# Mutating a minibinder against threonylcarbamoyl-AMP synthase

A surface that mixes aromatic and aliphatic side chains with acids, bases and hydroxyls poses a chemical dilemma: a binder must cover the greasy parts without stranding the polar ones away from water. The site considered here, on threonylcarbamoyl-AMP synthase from Enterobacterales, spreads that mixture across helices, strands and loops. The binder is a helical miniprotein of 84 residues.

Target sequence: MANKKKFSFYSVITALHEGQIIAYPTEAVFGLGCDPDNRQAIQKLFSLKQRSWKKGLILIACDYKQLMPYIDINKLTSFQKSIIFSNEMEFITWVVPAKKNIPEWLTGKFNSIAIRITQFDLVKKICCLYGKPLISTSANINGLEPCKTKEEVMTIFSNQVFIVDGFVGRFNNPSKIIDIKTGYLYRRG

Starting binder sequence: GEEELRRAEALAESLLRQFKAAADAGDSARMEELSRQANALWDREPEAFLKIRANPEKKELLVRMMIWAEVGEEGYRRAGEREF

Co-folded model of the target and the binder:
Amino acid sequence: MANKKKFSFYSVITALHEGQIIAYPTEAVFGLGCDPDNRQAIQKLFSLKQRSWKKGLILIACDYKQLMPYIDINKLTSFQKSIIFSNEMEFITWVVPAKKNIPEWLTGKFNSIAIRITQFDLVKKICCLYGKPLISTSANINGLEPCKTKEEVMTIFSNQVFIVDGFVGRFNNPSKIIDIKTGYLYRRG
Amino acid sequence: GEEELRRAEALAESLLRQFKAAADAGDSARMEELSRQANALWDREPEAFLKIRANPEKKELLVRMMIWAEVGEEGYRRAGEREF
């Protein structure tokens, strides 16, 4: 018997439009995501993870254009724009200045937002087809180890999330996180 | 021309080495001066940094050097108040 076909991208995009939480493979672990502008979806995500809104969330995008509505580009130097938008550093998350009036669930209690322009084909295709960046946070509850397989996601989250079938990438640890304005290293990766 | 670019590339590498040494020594005043020179070089000849940007090990140090001049020690310390 042939293996079952992978999910339909149409179904993933529909789930996102309906405000569902999706669980999807990333470069290292499965992530949980949703539409970053859908307050009800975000509230479900925080409840599911028991995560403080004060920390904010990461936006994952297929290219820098998707991030322009969220980033205060005028606070970036020519070098800073060059390094972020060239996407030459693989698997890195940048903390960058946020536009005014960005919802607190994205920035937390800060004036900045964490962003990643992904080179991981599965996620890149979802973001490109959806036309917006996605929320990205590890697929875990209460700070437990993140899920690395679809089976683990099914066990822990069951029918609370839409599961995107696939395998995580080649990285062992979540991305490095650096503040573009200060150079502060939040996470080594 | 090519000669001017080669000199700029050599200067970029020198600034990076000196910044690393200053950072290892905790010499904030030297780091700030080197950062200003590096940013001035970037504004004149960004191509001087292409080889450094292609080297993952040097690229991280480059980012640190180029950012340092903008916010200094105070800005760096305040950033450390955020958690992920």
């Amino acid at each position: 018997m042939a293996n079952k076909k992978k999910f339909s991208f149409y179904s993933v995009i529909t789930a996102l439009h309906e405000g569902q939480i999706i669980a999807y493979p990333t470069e290292a672990v499965f992530g949980l995501g949703c539409d970053p502008d859908n307050r009800q979806a975000i509230q479900k995500l925080f409840s599911l993870k028991q995560r403080s809104w004060k920390k904010g969330l990461i936006l994952i995008a297929c290219d820098y254009k998707q991030l322009m509505p969220y980033i205060d580009i005028n606070k970036l130097t020519s070098f800073q724009k060059s390094i972020i938008f060239s996407n030459e550093m693989e698997f890195i998350t940048w903390v960058v200045p946020a536009k005014k009036n960005i919802p607190e669930w994205l920035t937390g209690k800060f004036n900045s937002i964490a962003i990643r322009i992904t080179q991981f084909d599965l996620v890149k295709k979802i973001c490109c087809l959806y036309g917006k960046p996605l929320i990205s946070t590890s697929a875990n509850i209460n700070g437990l180890e993140p899920c690395k397989t679809k089976e683990e996601v099914m066990t822990i989250f069951s029918n609370q999330v839409f599961i995107v079938d696939g395998f995580v990438g080649r990285f062992n640890n979540p991305s490095k996180i650096i503040d573009i304005k200060t150079g502060y290293l939040y996470r080594r990766g | 021309g090519e000669e001017e670019l080669r000199r700029a590339e050599a200067l970029a590498e020198s600034l990076l080495r000196q910044f690393k040494a200053a950072a290892d020594a905790g010499d904030s005043a030297r780091m700030e001066e080197l950062s200003r020179q590096a940013n001035a070089l970037w504004d004149r000849e960004p191509e001087a940094f292409l080889k450094i940007r292609a080297n993952p090990e040097k690229k991280e140090l480059l980012v640190r050097m180029m950012i340092w001049a903008e916010v200094g020690e105070e800005g760096y310390r305040r950033a450390g108040e955020r958690e992920f």

All structures here are computed, so every effect on binding is a prediction rather than a measurement. Each candidate adds one mutation to the incumbent, the best design so far, and is compared with it.

## Candidate 1: N39K

N39K, in the binder's second helix, underperforms in silico. A neutral amide gives way to a longer, positively charged side chain. Neither the starting design nor this candidate settles into a reliable position on the target, so there are no trustworthy contacts to explain the decline. Asn39 stays.

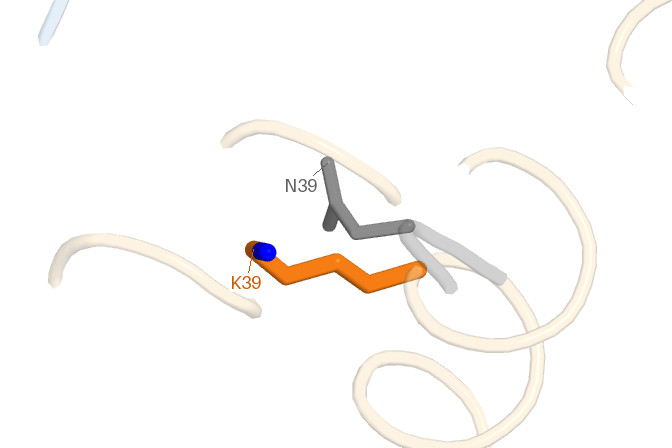
Close-up of N39K, with the old side chain gray and the new one orange; target residues, blue in other close-ups, are too distant to be drawn. These views use one predicted model apiece and draw its polar contacts as dashes; some don't hold up in repeat predictions, and the text doesn't count them.

## Candidate 2: W42F

W42F, also in helix 2, is predicted to be tolerated, with no real gain or loss. Phenylalanine keeps the position aromatic but is smaller and lacks the indole hydrogen-bond donor. The binder's placement remains uncertain, so the tie says little about what this position needs. The starting design remains the incumbent.

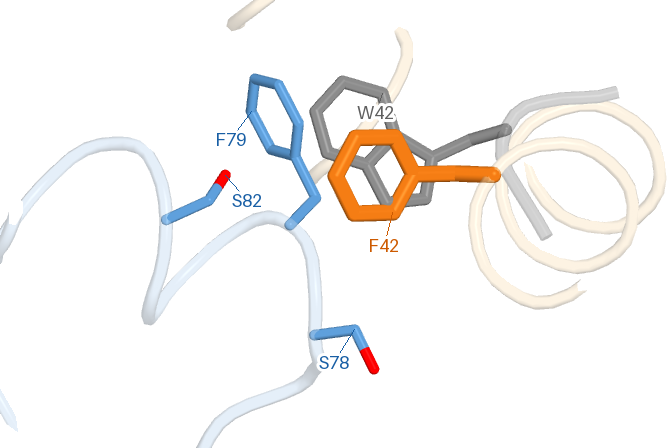
W42F shown with target Ser78, Phe79 and Ser82.

## Candidate 3: M66L

In helix 4, M66L is predicted to be harmful. It exchanges a flexible thioether for a branched side chain of similar size. With no dependable binding mode for either version, the cause is unresolved, and Met66 is retained.

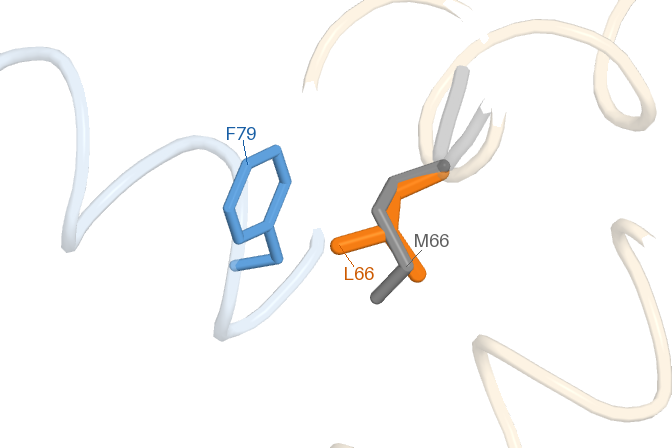
M66L beside target Phe79.

## Candidate 4: L62N

The L62N candidate underperforms the incumbent in silico. Asparagine is more polar than leucine and less suited to a helix, so it might weaken helix 4 or remove useful nonpolar surface. The complex is still too poorly defined to support either idea, and the mutation is dropped.

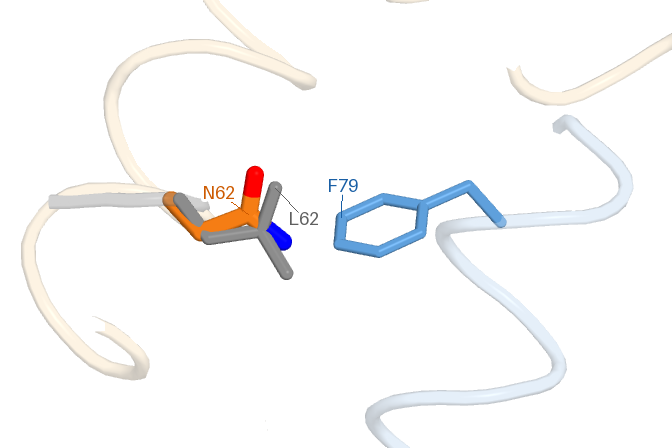
L62N beside target Phe79.

## Candidate 5: A54P

A54P is predicted to be strongly advantageous. The alanine version has no reliable placement, whereas the proline version adopts a defined pose in which binder Pro54 rests against target Glu88.

That contact alone seems too modest for so large a gain. Position 54 lies in the loop between helices 3 and 4, and proline restricts backbone rotation, so it may help hold those helices in an arrangement that suits the target. This candidate becomes the incumbent.

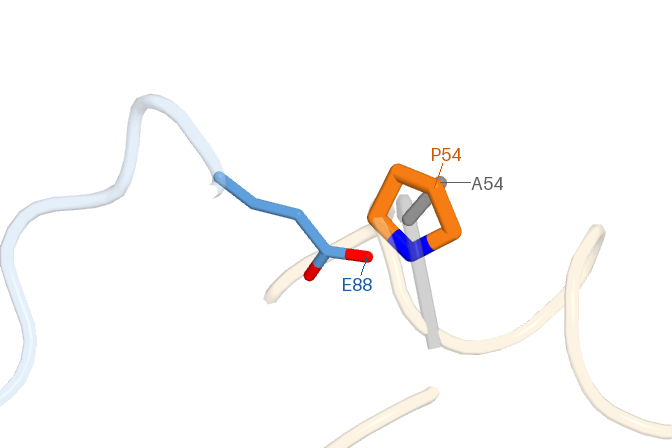
A54P near target Glu88, with the old binder superimposed on the new pose.

## Candidate 6: V63I

V63I, in helix 4, is predicted to be damaging. Binder Val63 nestles among target Ile83, Trp94, Ile180 and Gly183, a largely hydrophobic cluster. Isoleucine meets the same residues, so its extra carbon finds no new partner, while binder Arg53 loses its packing against target Glu88. The added bulk may shift the binder enough to disturb another part of the interface. Val63 stays.

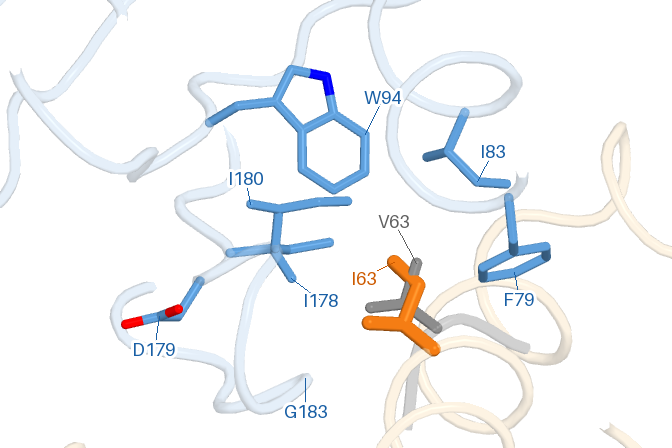
V63I among target residues including Phe79, Ile83, Trp94, Ile180 and Gly183.

## Candidate 7: E60I

E60I outperforms the incumbent by a wide margin in silico. On helix 4, binder Glu60 lies against target Ile178 and Leu185. Ile60 keeps the contact with Ile178 and exchanges Leu185 for target Lys176. Nearby, binder Val63 gains target Phe79 and loses Gly183.

A likely reason is that a carboxylate is costly to shield from water beside nonpolar residues. Isoleucine avoids that cost and can lie along the hydrocarbon stem of a lysine, so a basic neighbor need not call for an acid. The new incumbent carries A54P and E60I.

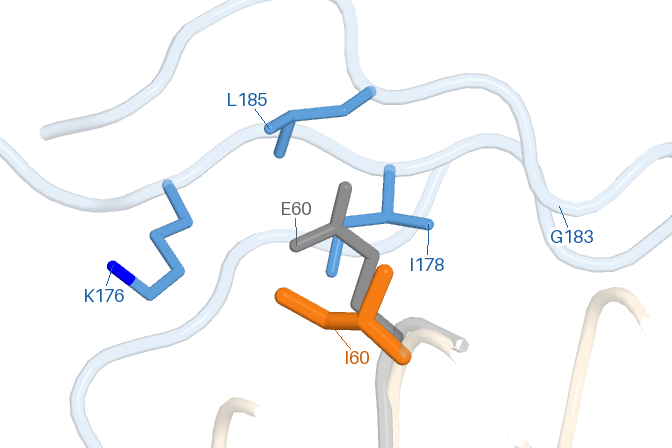
E60I with target Lys176, Ile178, Gly183 and Leu185.

## Candidate 8: V63I alongside Ile60

On the new background, V63I again underperforms in silico. Binder Val63 now touches target Phe79, Ile83, Trp94 and Ile180, and the isoleucine gives up Ile83 for Gly183. Elsewhere, binder Arg53 gains a hydrogen bond to the backbone of target Ser82, while binder Ile60 and Arg64 reach target Leu185 and Gly183, respectively.

These additions do not rescue the candidate. A decline on both backgrounds suggests that isoleucine fits this cluster less well than valine, and the incumbent is unchanged.

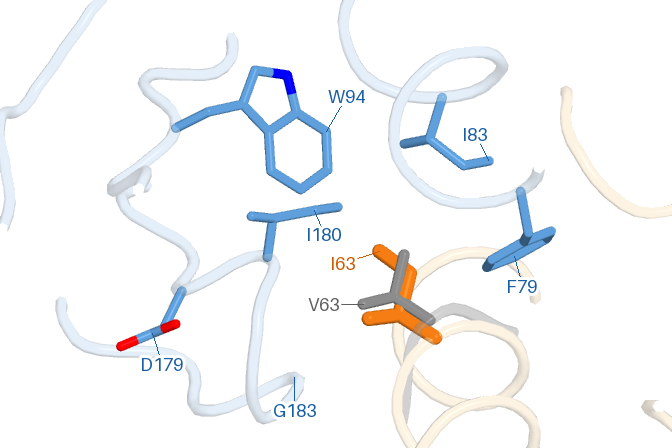
V63I with target Phe79, Ile83, Trp94, Asp179, Ile180 and Gly183.

## Candidate 9: V63A

Shrinking the same side chain with V63A is predicted to be harmful. Alanine still touches target Trp94 but no longer reaches Phe79, Ile83 or Ile180, and binder Trp42 loses its contact with target Ser82. In return, binder Pro54 meets target Glu88, binder Ile60 meets target Leu185, and binder Lys59 hydrogen-bonds to the backbone of target Ile83.

The gains apparently cannot offset an underfilled hydrophobic cluster. Taken with V63I, this points to a narrow size preference, and valine is kept.

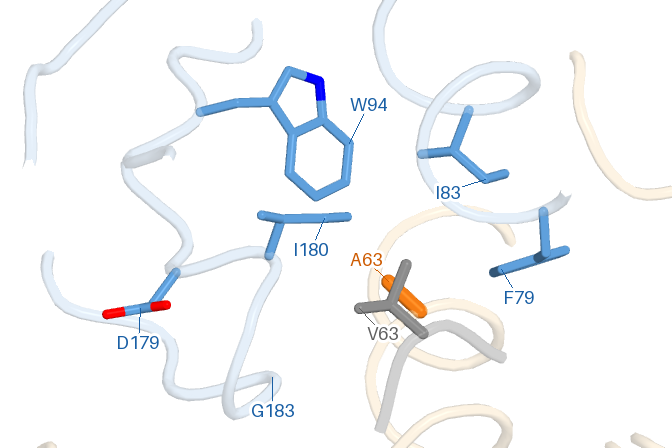
V63A among target residues including Phe79, Ile83, Trp94 and Ile180.

## Candidate 10: A79F

A79F, in helix 5, is predicted to be severely damaging. Binder Ala79 tucks against target Thr182 and Tyr184, and its backbone hydrogen-bonds to target Tyr186. The phenylalanine only grazes Tyr184 and Tyr186, and that hydrogen bond disappears.

The ring probably prevents the close approach that a methyl group allows. New hydrogen bonds from binder Lys59 and Arg82 to the target backbone at Ile83 and Ser112 do not compensate, nor does a contact between binder Tyr76 and target Gly183. Ala79 is retained.

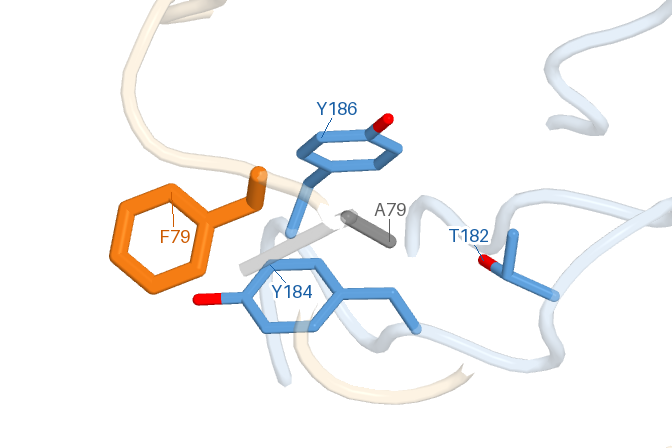
A79F with target Thr182, Tyr184 and Tyr186.

## Candidate 11: K59R

K59R, in helix 4, underperforms badly in silico. Binder Lys59 forms salt bridges with target Glu88 and Glu90 and lies against Ile83, Glu90 and Trp94. Arginine retains only the Ile83 contact, and binder Arg53 also loses its packing against target Glu88.

The charge is unchanged, so shape is the likelier cause. Lysine's slim chain and compact amine seem to suit both the hydrophobic surface and the acidic loop, which a broad, flat guanidinium may be unable to do. The incumbent keeps Lys59.

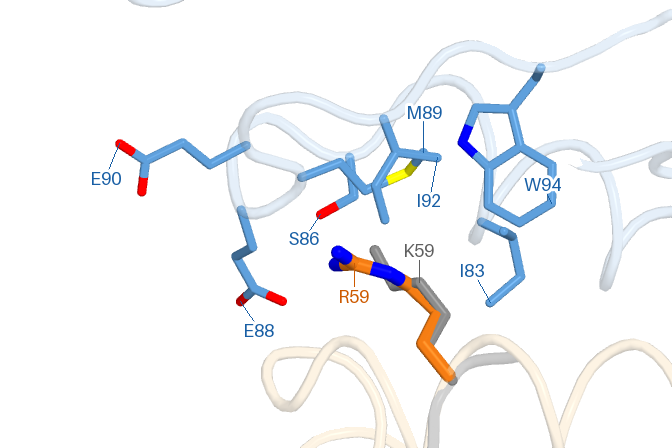
K59R with target residues including Ile83, Glu88, Glu90 and Trp94.

## Candidate 12: I67A

I67A, farther along helix 4, is predicted to be helpful. Binder Ile67 contacts target Lys181 and Thr182, whereas alanine touches only Thr182. Meanwhile, binder Arg53 settles against target Ser82 and hydrogen-bonds to both its side chain and its backbone.

Removing bulk opposite this target loop may let the binder seat better, with the benefit appearing some distance from the mutation. I67A joins A54P and E60I in the incumbent.

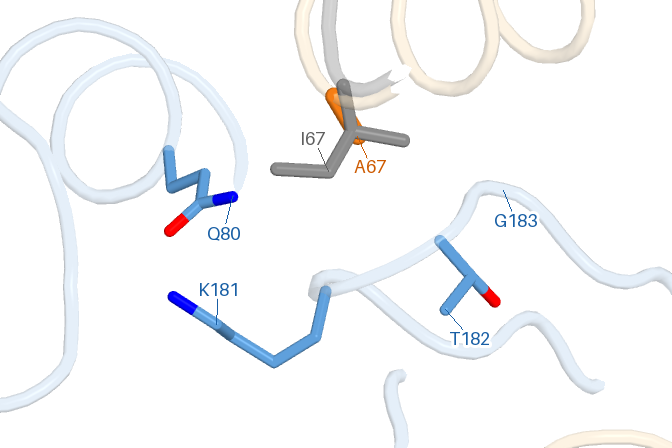
I67A with target Gln80, Lys181, Thr182 and Gly183.

## Candidate 13: R53Y

In helix 3, R53Y is predicted to be harmless but brings no improvement. Binder Arg53 touches target Ser82, Ile83 and Glu88. Tyrosine keeps these contacts and the hydrogen bond to the Ser82 side chain, and adds target Ser86, but forfeits the Ser82 backbone bond and the salt bridge to Glu88.

Binder Lys59 also loses its Glu88 salt bridge, while gaining hydrogen bonds to target Ser86 and the Ile83 backbone. The exchanges appear to cancel, and Arg53 stays.

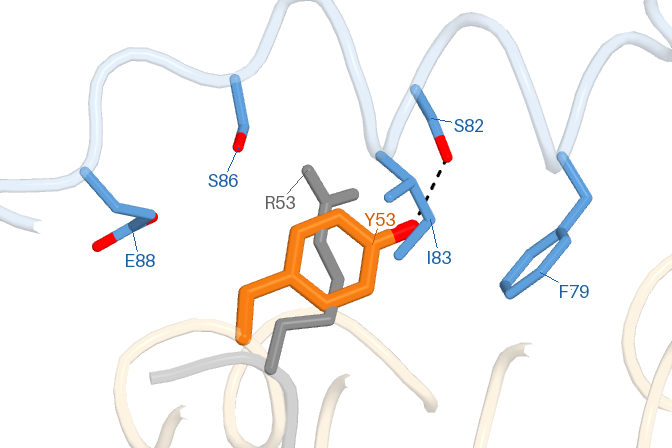
R53Y with target Phe79, Ser82, Ile83, Ser86 and Glu88.

## Candidate 14: Y76F

Y76F, in helix 5, performs on a par with the incumbent in silico. Either ring leans on target Thr182 and Tyr184, which suggests that the hydroxyl contributes little. Binder Arg64 gains packing and a backbone hydrogen bond at target Gly183, without a clear net benefit. The mutation is not carried forward.

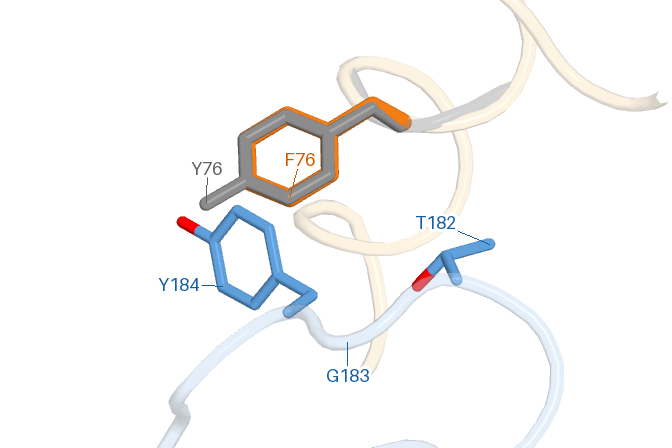
Y76F with target Thr182, Gly183 and Tyr184.

## Candidate 15: L62I

L62I, in helix 4, is predicted to be tolerated, leaving the design about level. Both isomers contact target Phe79, so either branching pattern seems able to supply nonpolar surface. Binder Arg53 loses its packing against target Ser82 and Glu88 and its bond to the Ser82 backbone; the contacts do not explain why this costs so little. Leu62 remains.

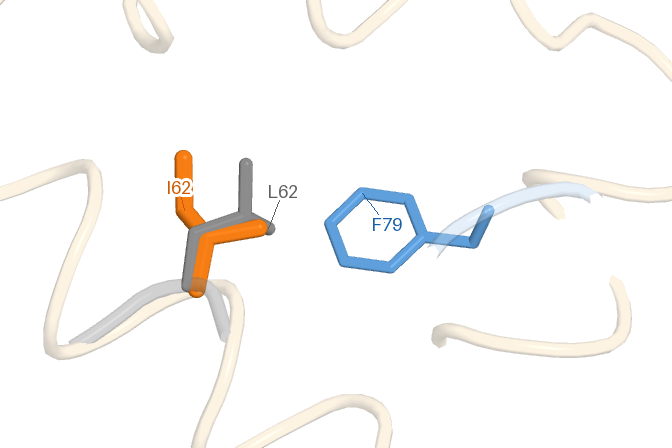
L62I beside target Phe79.

## The design with A54P, E60I and I67A

Candidate 12 is the best design overall. It far outperforms the starting binder in silico, and its interface is predicted with confidence.

Final binder sequence: GEEELRRAEALAESLLRQFKAAADAGDSARMEELSRQANALWDREPEAFLKIRPNPEKKILLVRMMAWAEVGEEGYRRAGEREF

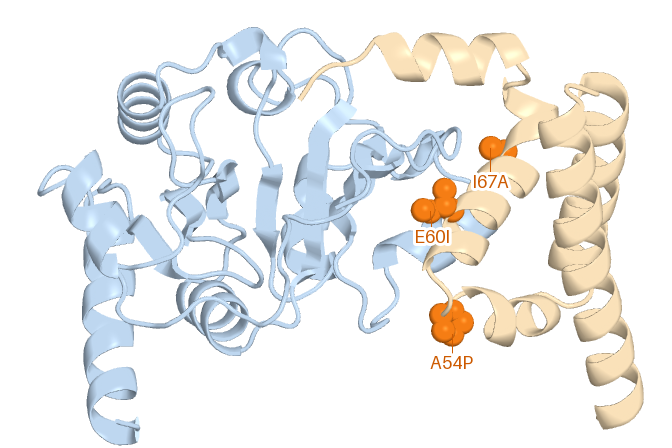
The whole final complex, with the target pale blue, the binder pale orange and the side chains that differ from the start as orange spheres.

## What this target wants from a binder

The predictions favor a closely fitted hydrophobic face on helix 4. Binder Val63 sits among target Phe79, Ile83, Trp94, Ile180 and Gly183, where both isoleucine and alanine fare worse. Position 60 prefers isoleucine to glutamate opposite target Lys176 and Ile178. Binder Leu62 and Met66 cover target Phe79, as does Trp42 from helix 2, which also hydrogen-bonds to target Ser78.

At the polar edge, the models favor lysine over arginine at binder position 59, pairing with target Glu88 and Glu90. Position 53 accepts arginine or tyrosine, both able to hydrogen-bond to target Ser82. Proline is favored next to it at position 54, probably for its backbone constraint.

Along the target loop from Lys181 to Tyr186, alanine is preferred at binder positions 67 and 79, and either tyrosine or phenylalanine serves at 76. Binder Val71 meets target Thr182, Arg82 meets target Phe110 and Tyr186, and Phe84 meets target Val95, Ile177 and Tyr186, though no mutation tests these binder positions. Overall, the predictions argue against resizing Val63, returning glutamate to position 60, treating arginine as interchangeable with Lys59, or adding bulk at 67 and 79, where the binder appears to need a close approach.